Mutating a minibinder against FliW

The binder covered a broad surface of the flagellar assembly factor FliW, from an unclassified Oribacterium, reaching across several strands and the loops and short helices around them. It had 65 residues, arranged as three helices with long loops. All structures and binding outcomes here were computed, and none was measured.

Target sequence: MELQTKDYGSIEYEEEDLFFFPDGLFGFPEIKHFLPLCLNEQEDSTMLLLHGVENPSIAFVVLDPFSIEPNYAPRLTPEELGYLGAGSEAELSYYVTCALKNDYLDNTVNLKCPLVMNPANRRCMQVIMEDSPYDYRKSLREFASIGEE

Starting binder sequence: SFFFVLMLNEKQIDYLFKLMKEGKIKIFSRRANLNPEERKEYGSRLTEEELKEIYELLSEVMKHQ

The predicted pose of the binder on its target:
Amino acid sequence: MELQTKDYGSIEYEEEDLFFFPDGLFGFPEIKHFLPLCLNEQEDSTMLLLHGVENPSIAFVVLDPFSIEPNYAPRLTPEELGYLGAGSEAELSYYVTCALKNDYLDNTVNLKCPLVMNPANRRCMQVIMEDSPYDYRKSLREFASIGEE
Amino acid sequence: SFFFVLMLNEKQIDYLFKLMKEGKIKIFSRRANLNPEERKEYGSRLTEEELKEIYELLSEVMKHQ
Repeated sequence: MELQTKDYGSIEYEEEDLFFFPDGLFGFPEIKHFLPLCLNEQEDSTMLLLHGVENPSIAFVVLDPFSIEPNYAPRLTPEELGYLGAGSEAELSYYVTCALKNDYLDNTVNLKCPLVMNPANRRCMQVIMEDSPYDYRKSLREFASIGEE
Repeated sequence: SFFFVLMLNEKQIDYLFKLMKEGKIKIFSRRANLNPEERKEYGSRLTEEELKEIYELLSEVMKHQ
């Protein structure tokens, strides 16, 4: 599979590398495929840029919530687990969107509405955990792991 | 200001792809993916230094005109 560029030829990628959102993201139901780009050099890459395949002008910055909050405890409904083809929350991978600010420590993350992926098939959905104690906008400055040297 | 989404113009998209061609930004491959238990148990911690570096990278992309 290829992404076309104007000045640098094509970018090759494997279909199985895409994050597939059958219903898109909130506000972007028409963008169903995202090419995940690593923003840091760790093998497991804790921050990604999700590049919209259907609309290359659109990208989302996401991070692994366990990389800043090891006690993160997402809960899904049986219907959501079934949608993802998973038996439990422990089988799934999680990413949360970042809202970018002028100061990188003032960036906020949406722990209440994770992007949830089944790594076996990379099928994804955005979940709203309405009954959870998590915030829609929690500043990175508020996490102990970020504030430590 | 809150930016849940980055809006990229054509020059910024091209620059992003240039960085990919140069190996400075890699595709997160399914073959490199951790399973859910590995990510939860052994997943890397995000550090302030990494966050600074990522911010510099994103700023470089976004300032392309």

Each round mutated the parent sequence, meaning the best design up to that point, and was compared with it. Residues belong to the binder unless marked as the target's.

1. I27S/L34Y was predicted to bind worse and was dropped. Loop residue I27 had packed against target Y13, D17 and L35, whereas the small, polar serine only grazed the surface. Y34, also in a loop, traded target D44 for P119, and R39 lost its packing against target D64. Removing nonpolar bulk at 27 was a plausible cost, though untested alone.

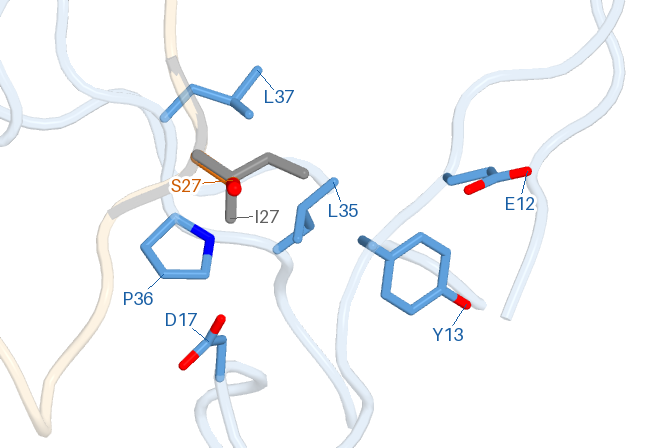
I27S near target Y13, D17 and L35, with the old side chain gray, the new one orange and target residues blue. In every panel, a dashed line is a polar contact in that particular model; only those that persist from model to model count as bonds in the text.

2. L16F/K21D/P36L left predicted affinity about the same, so the parent stayed. In helix 1, F16 added target L39 to its contacts with L37 and L49, while D21 hydrogen-bonded to target Y8 but gave up S10 and I11. In helix 2, L36 reached target F66 and Y94 and made backbone hydrogen bonds with A90 and L92. These additions brought no net gain.

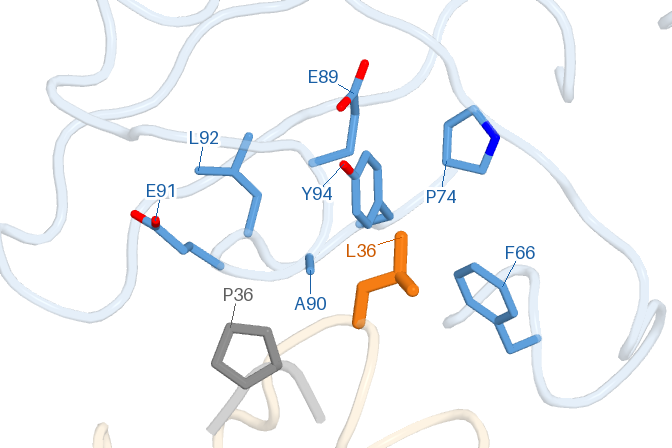
P36L beside target F66, A90, L92 and Y94.

3. L16M/P36I/Y55R was predicted to be harmful and was discarded. M16 kept target L49 but lost L37, and I36 made much the same contacts as L36 had. In helix 3, R55 retained target Y104 but lost the tyrosine's packing on N102 and its hydrogen bond to the K101 backbone. A flexible, charged chain probably replaced the ring poorly, although the binder's pose also shifted.

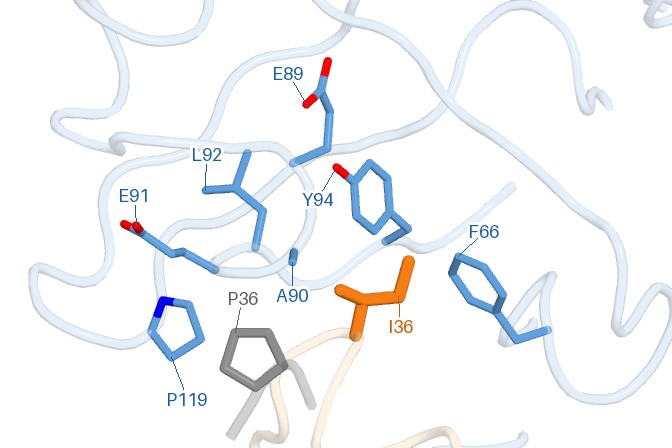
P36I beside target F66, A90, L92 and Y94.

4. With F4L/F17Y, predicted affinity rose, and this became the parent sequence. Y17 in helix 1 preserved the ring's packing against target L3, T5 and I11 and added packing and a hydrogen bond with H51. Tyrosine suited a partly nonpolar site with a polar partner at its edge. L4, in the opening loop, only brushed target A99, where phenylalanine had packed. The new hydrogen bond was the more obvious explanation, but the mutations were not separated.

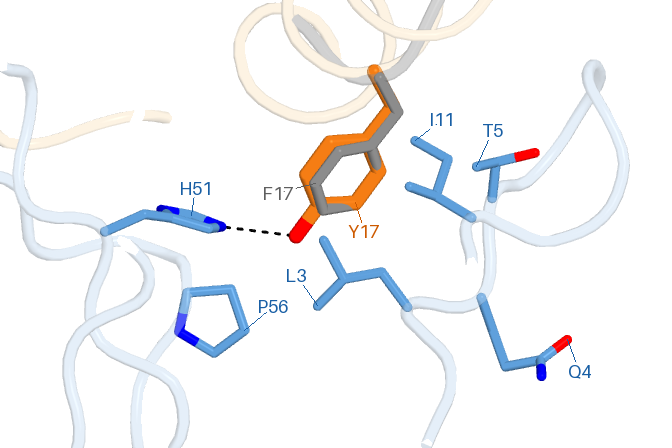
F17Y among target L3, T5, I11 and H51.

5. Y17N/Y55S was predicted to bind far worse and was set aside. N17 still hydrogen-bonded to target H51 but no longer packed on L3 or I11. S55 kept only target Y104, losing K101 and N102. The pose shifted, and V5 left target F28, I58 and F60. A hydrogen bond at 17 apparently could not make up for the loss of both aromatic rings.

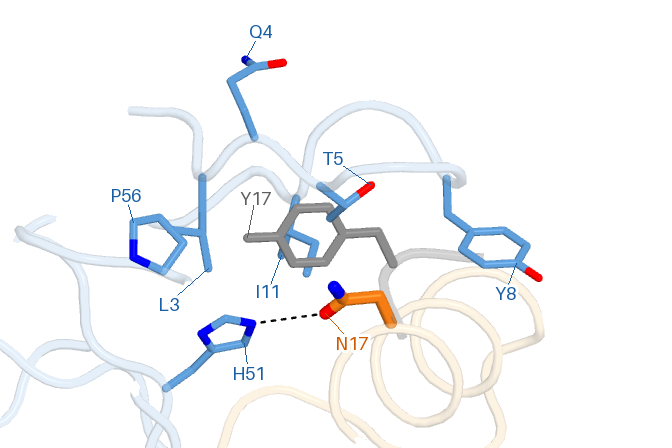
Y17N near target T5, Y8 and H51.

6. L8F/K40R/L57I was predicted to be harmless but offered no advantage, and the parent remained. Loop residue F8 kept the backbone hydrogen bond with target S57 and reached L49 and A59, while L16 lost target L49. R40 in helix 2 loosened its contact with target F66 and P70, and I57 in helix 3 settled against target L39. The gains and losses may have cancelled.

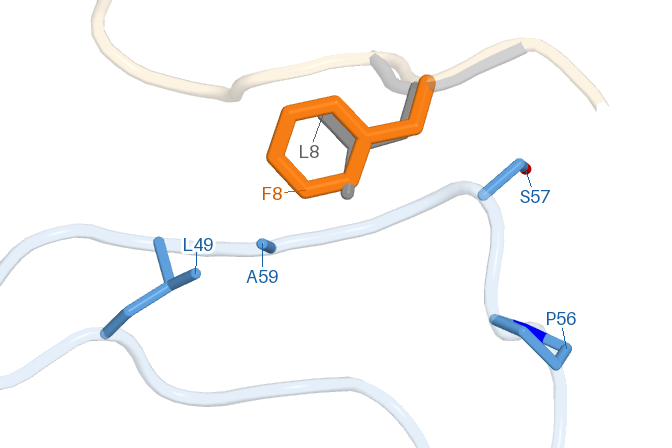
L8F beside target L49, S57 and A59.

7. Predicted affinity fell with M20Y/N35Q, which was not kept. M20 in helix 1 had lain against target I11 and L37, but tyrosine held only I11. Loop position 35 made little contact with either side chain, and R39 again lost its packing on target D64. The rigid ring may have fitted between the target's aliphatic residues less well than methionine.

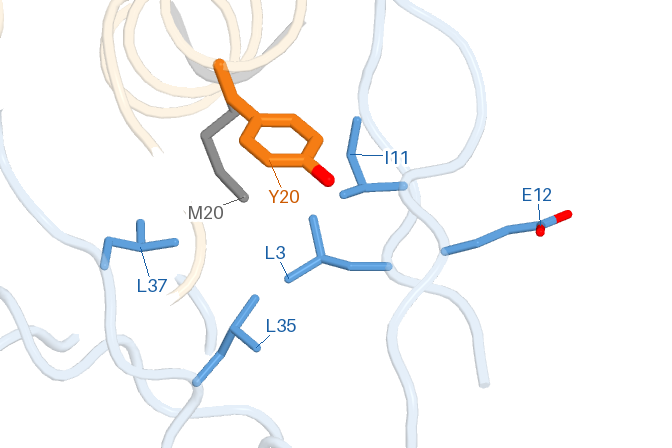
M20Y near target I11 and L37.

8. S1T/L34A decreased predicted affinity, leaving the parent in place. The terminal T1 merely skimmed target L100, K101 and N102. A34 lost the leucine's contact with target D44, and R39 lost its salt bridge to that same residue. Leucine may have helped position this stretch of the binder, though its D44 contact had also vanished in rounds 2 and 6 at no net cost.

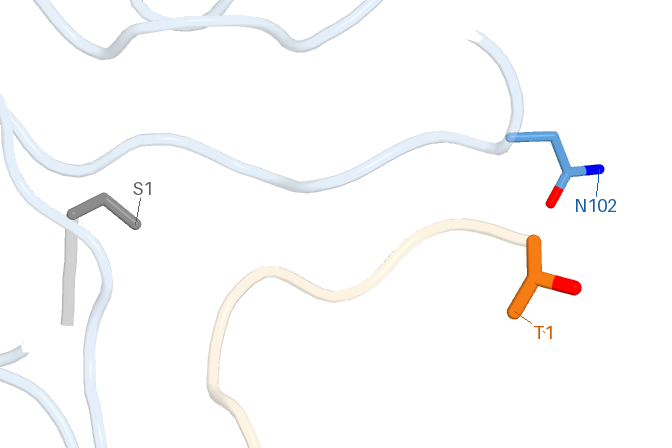
S1T near target N102, with the old binder laid onto the new pose.

9. Y17G/L46Y was predicted to bind worse and went no further. Glycine, which also tends to destabilize helices, gave up the ring's packing and the hydrogen bond to target H51. L46, in the loop before helix 3, had nestled against target M47, I68 and I146 and made a backbone hydrogen bond with S67. Tyrosine packed only against target T46. Either loss of nonpolar contact could have explained the decline.

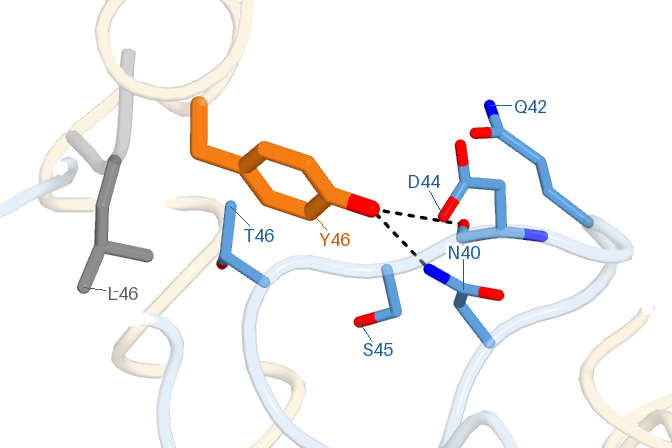
L46Y near target D44, S45 and T46, with the old binder laid onto the new pose.

10. I25F/L46N/I54M lowered predicted affinity and was rejected. Loop residue F25 added target L39 and L49 to its contact with L37, and M54 in helix 3 extended to target V61 and L100. The polar N46, however, had no lasting contact with the target. Together with round 9, this suggested that the pocket at 46 preferred leucine to either a bulky ring or an amide.

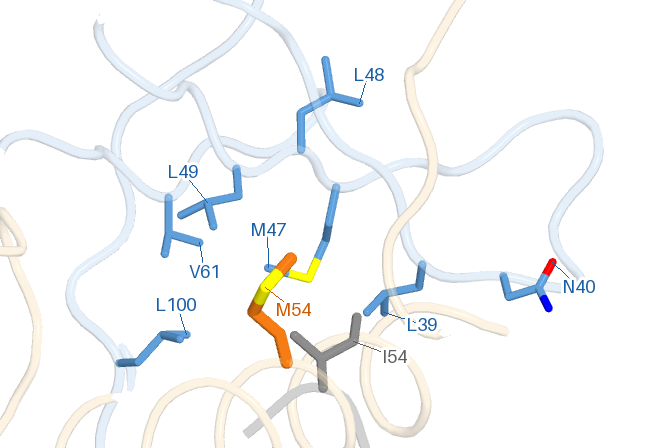
I54M among target L39, M47, V61 and L100.

11. Y17L/I25K/K26L was predicted to be very harmful, and the parent was retained. The mutations removed the ring beside target H51, put a charge where I25 had packed on target L37, and replaced the loop residue whose backbone paired with target C38. The binder could not be placed reliably, so the new contacts and the main cause remained unknown.

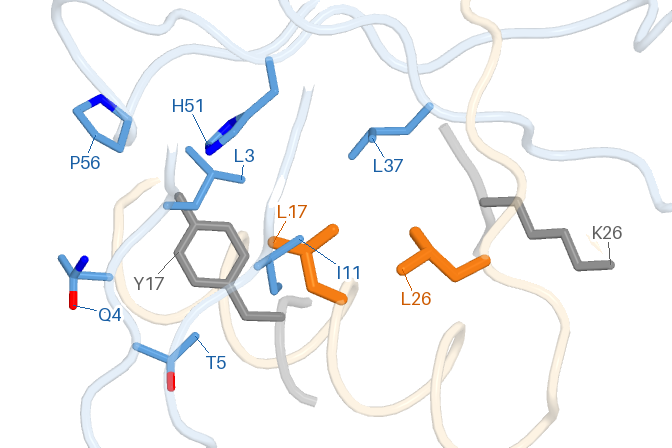
Y17L and K26L, with target I11, L37 and H51, in the variant laid onto the earlier design's pose.

12. Predicted affinity fell sharply with L16F/K26M/R30H, which was abandoned. F16 lost target L37 this time, while M26 preserved the backbone bond with target C38. Loop residue R30 had packed against target E16 and R122 and hydrogen-bonded to the backbone of P119 and A120. The shorter histidine contacted target Y95 and M117 instead. Because L16F had been tolerated in round 2, losing arginine's reach was a reasonable suspect, though K26M could have contributed.

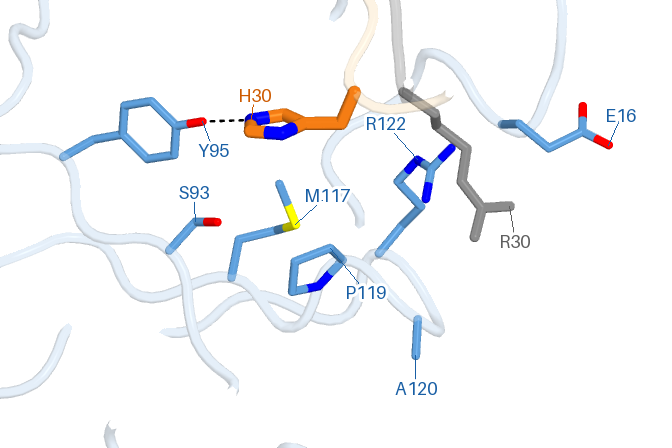
R30H with target E16, Y95, M117 and R122.

13. L4F/N35D was predicted to bind worse, so the parent stood. Restoring F4 recovered the packing on target A99, while D35 lost the asparagine's faint contacts with target A90, L92 and S93. Elsewhere, the salt bridge from R39 to target D44 disappeared. The local contacts did not explain the result well, and it left open whether L4 had helped in round 4.

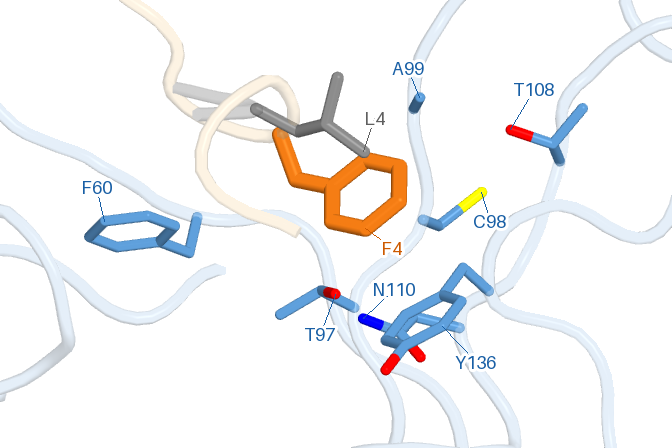
L4F beside target F60 and A99.

14. M20L/P36Y made no appreciable difference to predicted affinity and was not adopted. L20 held both target I11 and L37, consistent with a preference for an aliphatic chain there. Y36 kept target F66 and Y94 and gained backbone hydrogen bonds with A90 and L92. Unlike proline, it had an amide hydrogen to donate, yet the extra bonds again gave no net benefit.

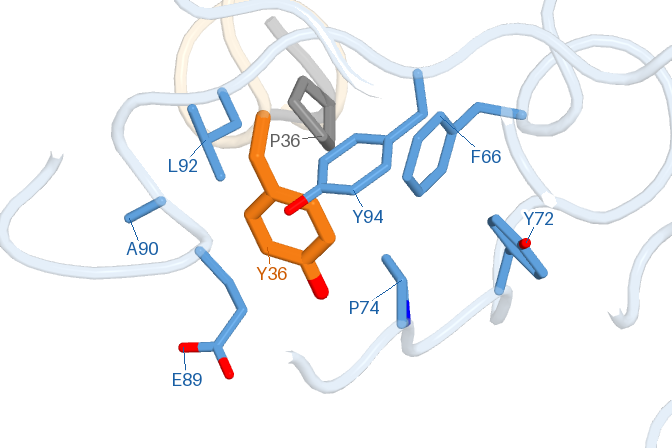
P36Y beside target F66, A90, L92 and Y94.

15. K26R/A32G/N33I was predicted to be helpful and became the parent sequence. All three mutations lay in the loop after helix 1. R26 kept the backbone pairing with target C38, packed against it, and hydrogen-bonded to the backbone of N40 and E41, as its guanidinium group was well suited to do. G32 eased away from target E43. I33 exchanged hydrogen bonds with target S93 and Y95 for nonpolar contact with M117, while the L34 backbone picked up target S93. No mutation could be credited alone.

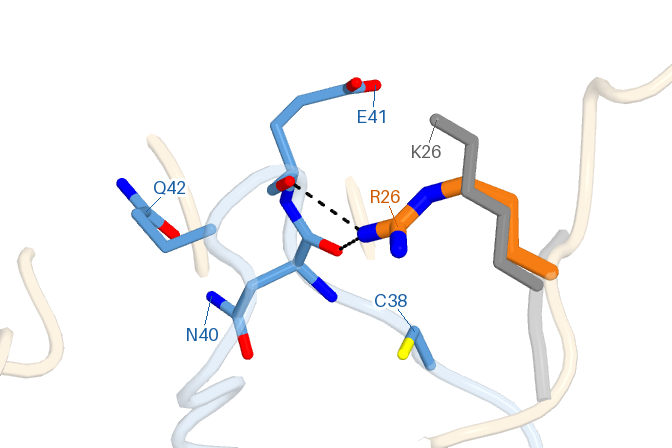
K26R beside target C38, N40 and E41.

16. L34A/R45H caused a large decrease in predicted affinity and was dropped. A34 lost both the packing on target D44 and the backbone hydrogen bond to S93. Loop residue H45 gained target S145, where arginine had made little contact. As in round 8, R39 lost its salt bridge to target D44, strengthening the inference that L34 supported this region.

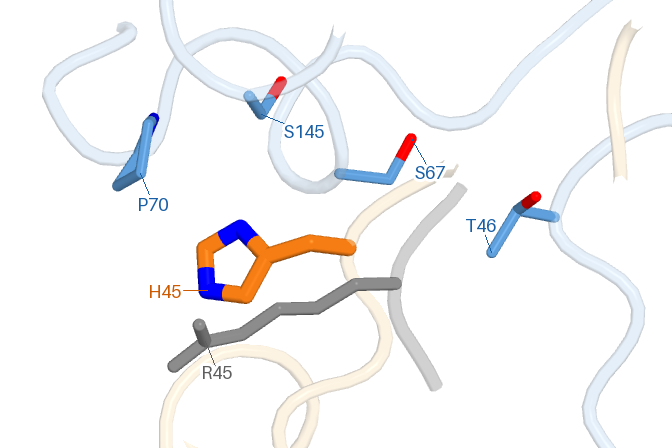
R45H near target T46, S67 and S145.

17. F28Y/L51V/I54V was predicted to bind worse and was not carried forward. Loop residue Y28 kept its backbone bond with target P36 but lost F19 and D44. In helix 3, V51 no longer reached target M47, while V54 retained target L39 and M47. An added hydroxyl in a largely nonpolar site and shorter helix side chains could each have loosened the fit.

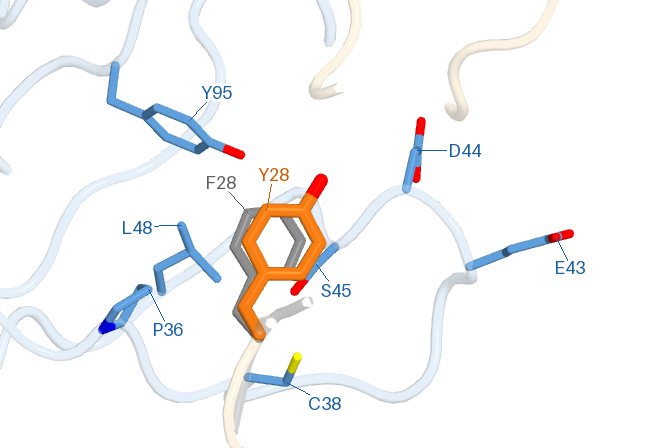
F28Y among target P36, C38, S45 and L48.

The best design came from round 15 and carried F4L/F17Y/K26R/A32G/N33I. It was predicted to bind far better than the start, with a confidently modelled interface.

Final binder sequence: SFFLVLMLNEKQIDYLYKLMKEGKIRIFSRRGILNPEERKEYGSRLTEEELKEIYELLSEVMKHQ

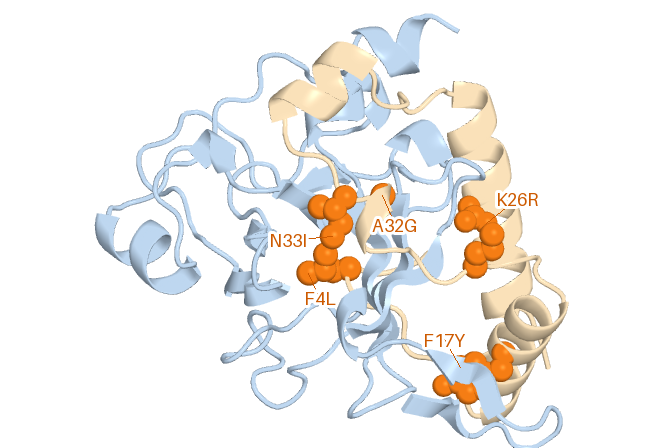
The final complex, with the target pale blue, the binder pale orange and side chains that differ from the start as orange spheres.

The predictions favored an aromatic ring at 17, with tyrosine reaching target H51, and an aliphatic residue at 20 against target I11 and L37. In the following loop they favored R26 beside target N40 and E41, nonpolar I27 and F28, the long R30, and I33 against target M117, alongside G32. Further on they favored L34 and R39 near target D44, L46 and L51 against target M47, and Y55 beside target K101 and N102. The backbones of L6, L8, R26 and F28 paired with the target's backbone in the final model.

Extra contacts at 8 and 36 brought no predicted gain. The changes to avoid were removing the rings at 17 or 55, shortening 27, 30 or 51, replacing leucine at 34 or 46, and placing tyrosine at 20 or 28. These preferences were all inferred from mutations made in combination.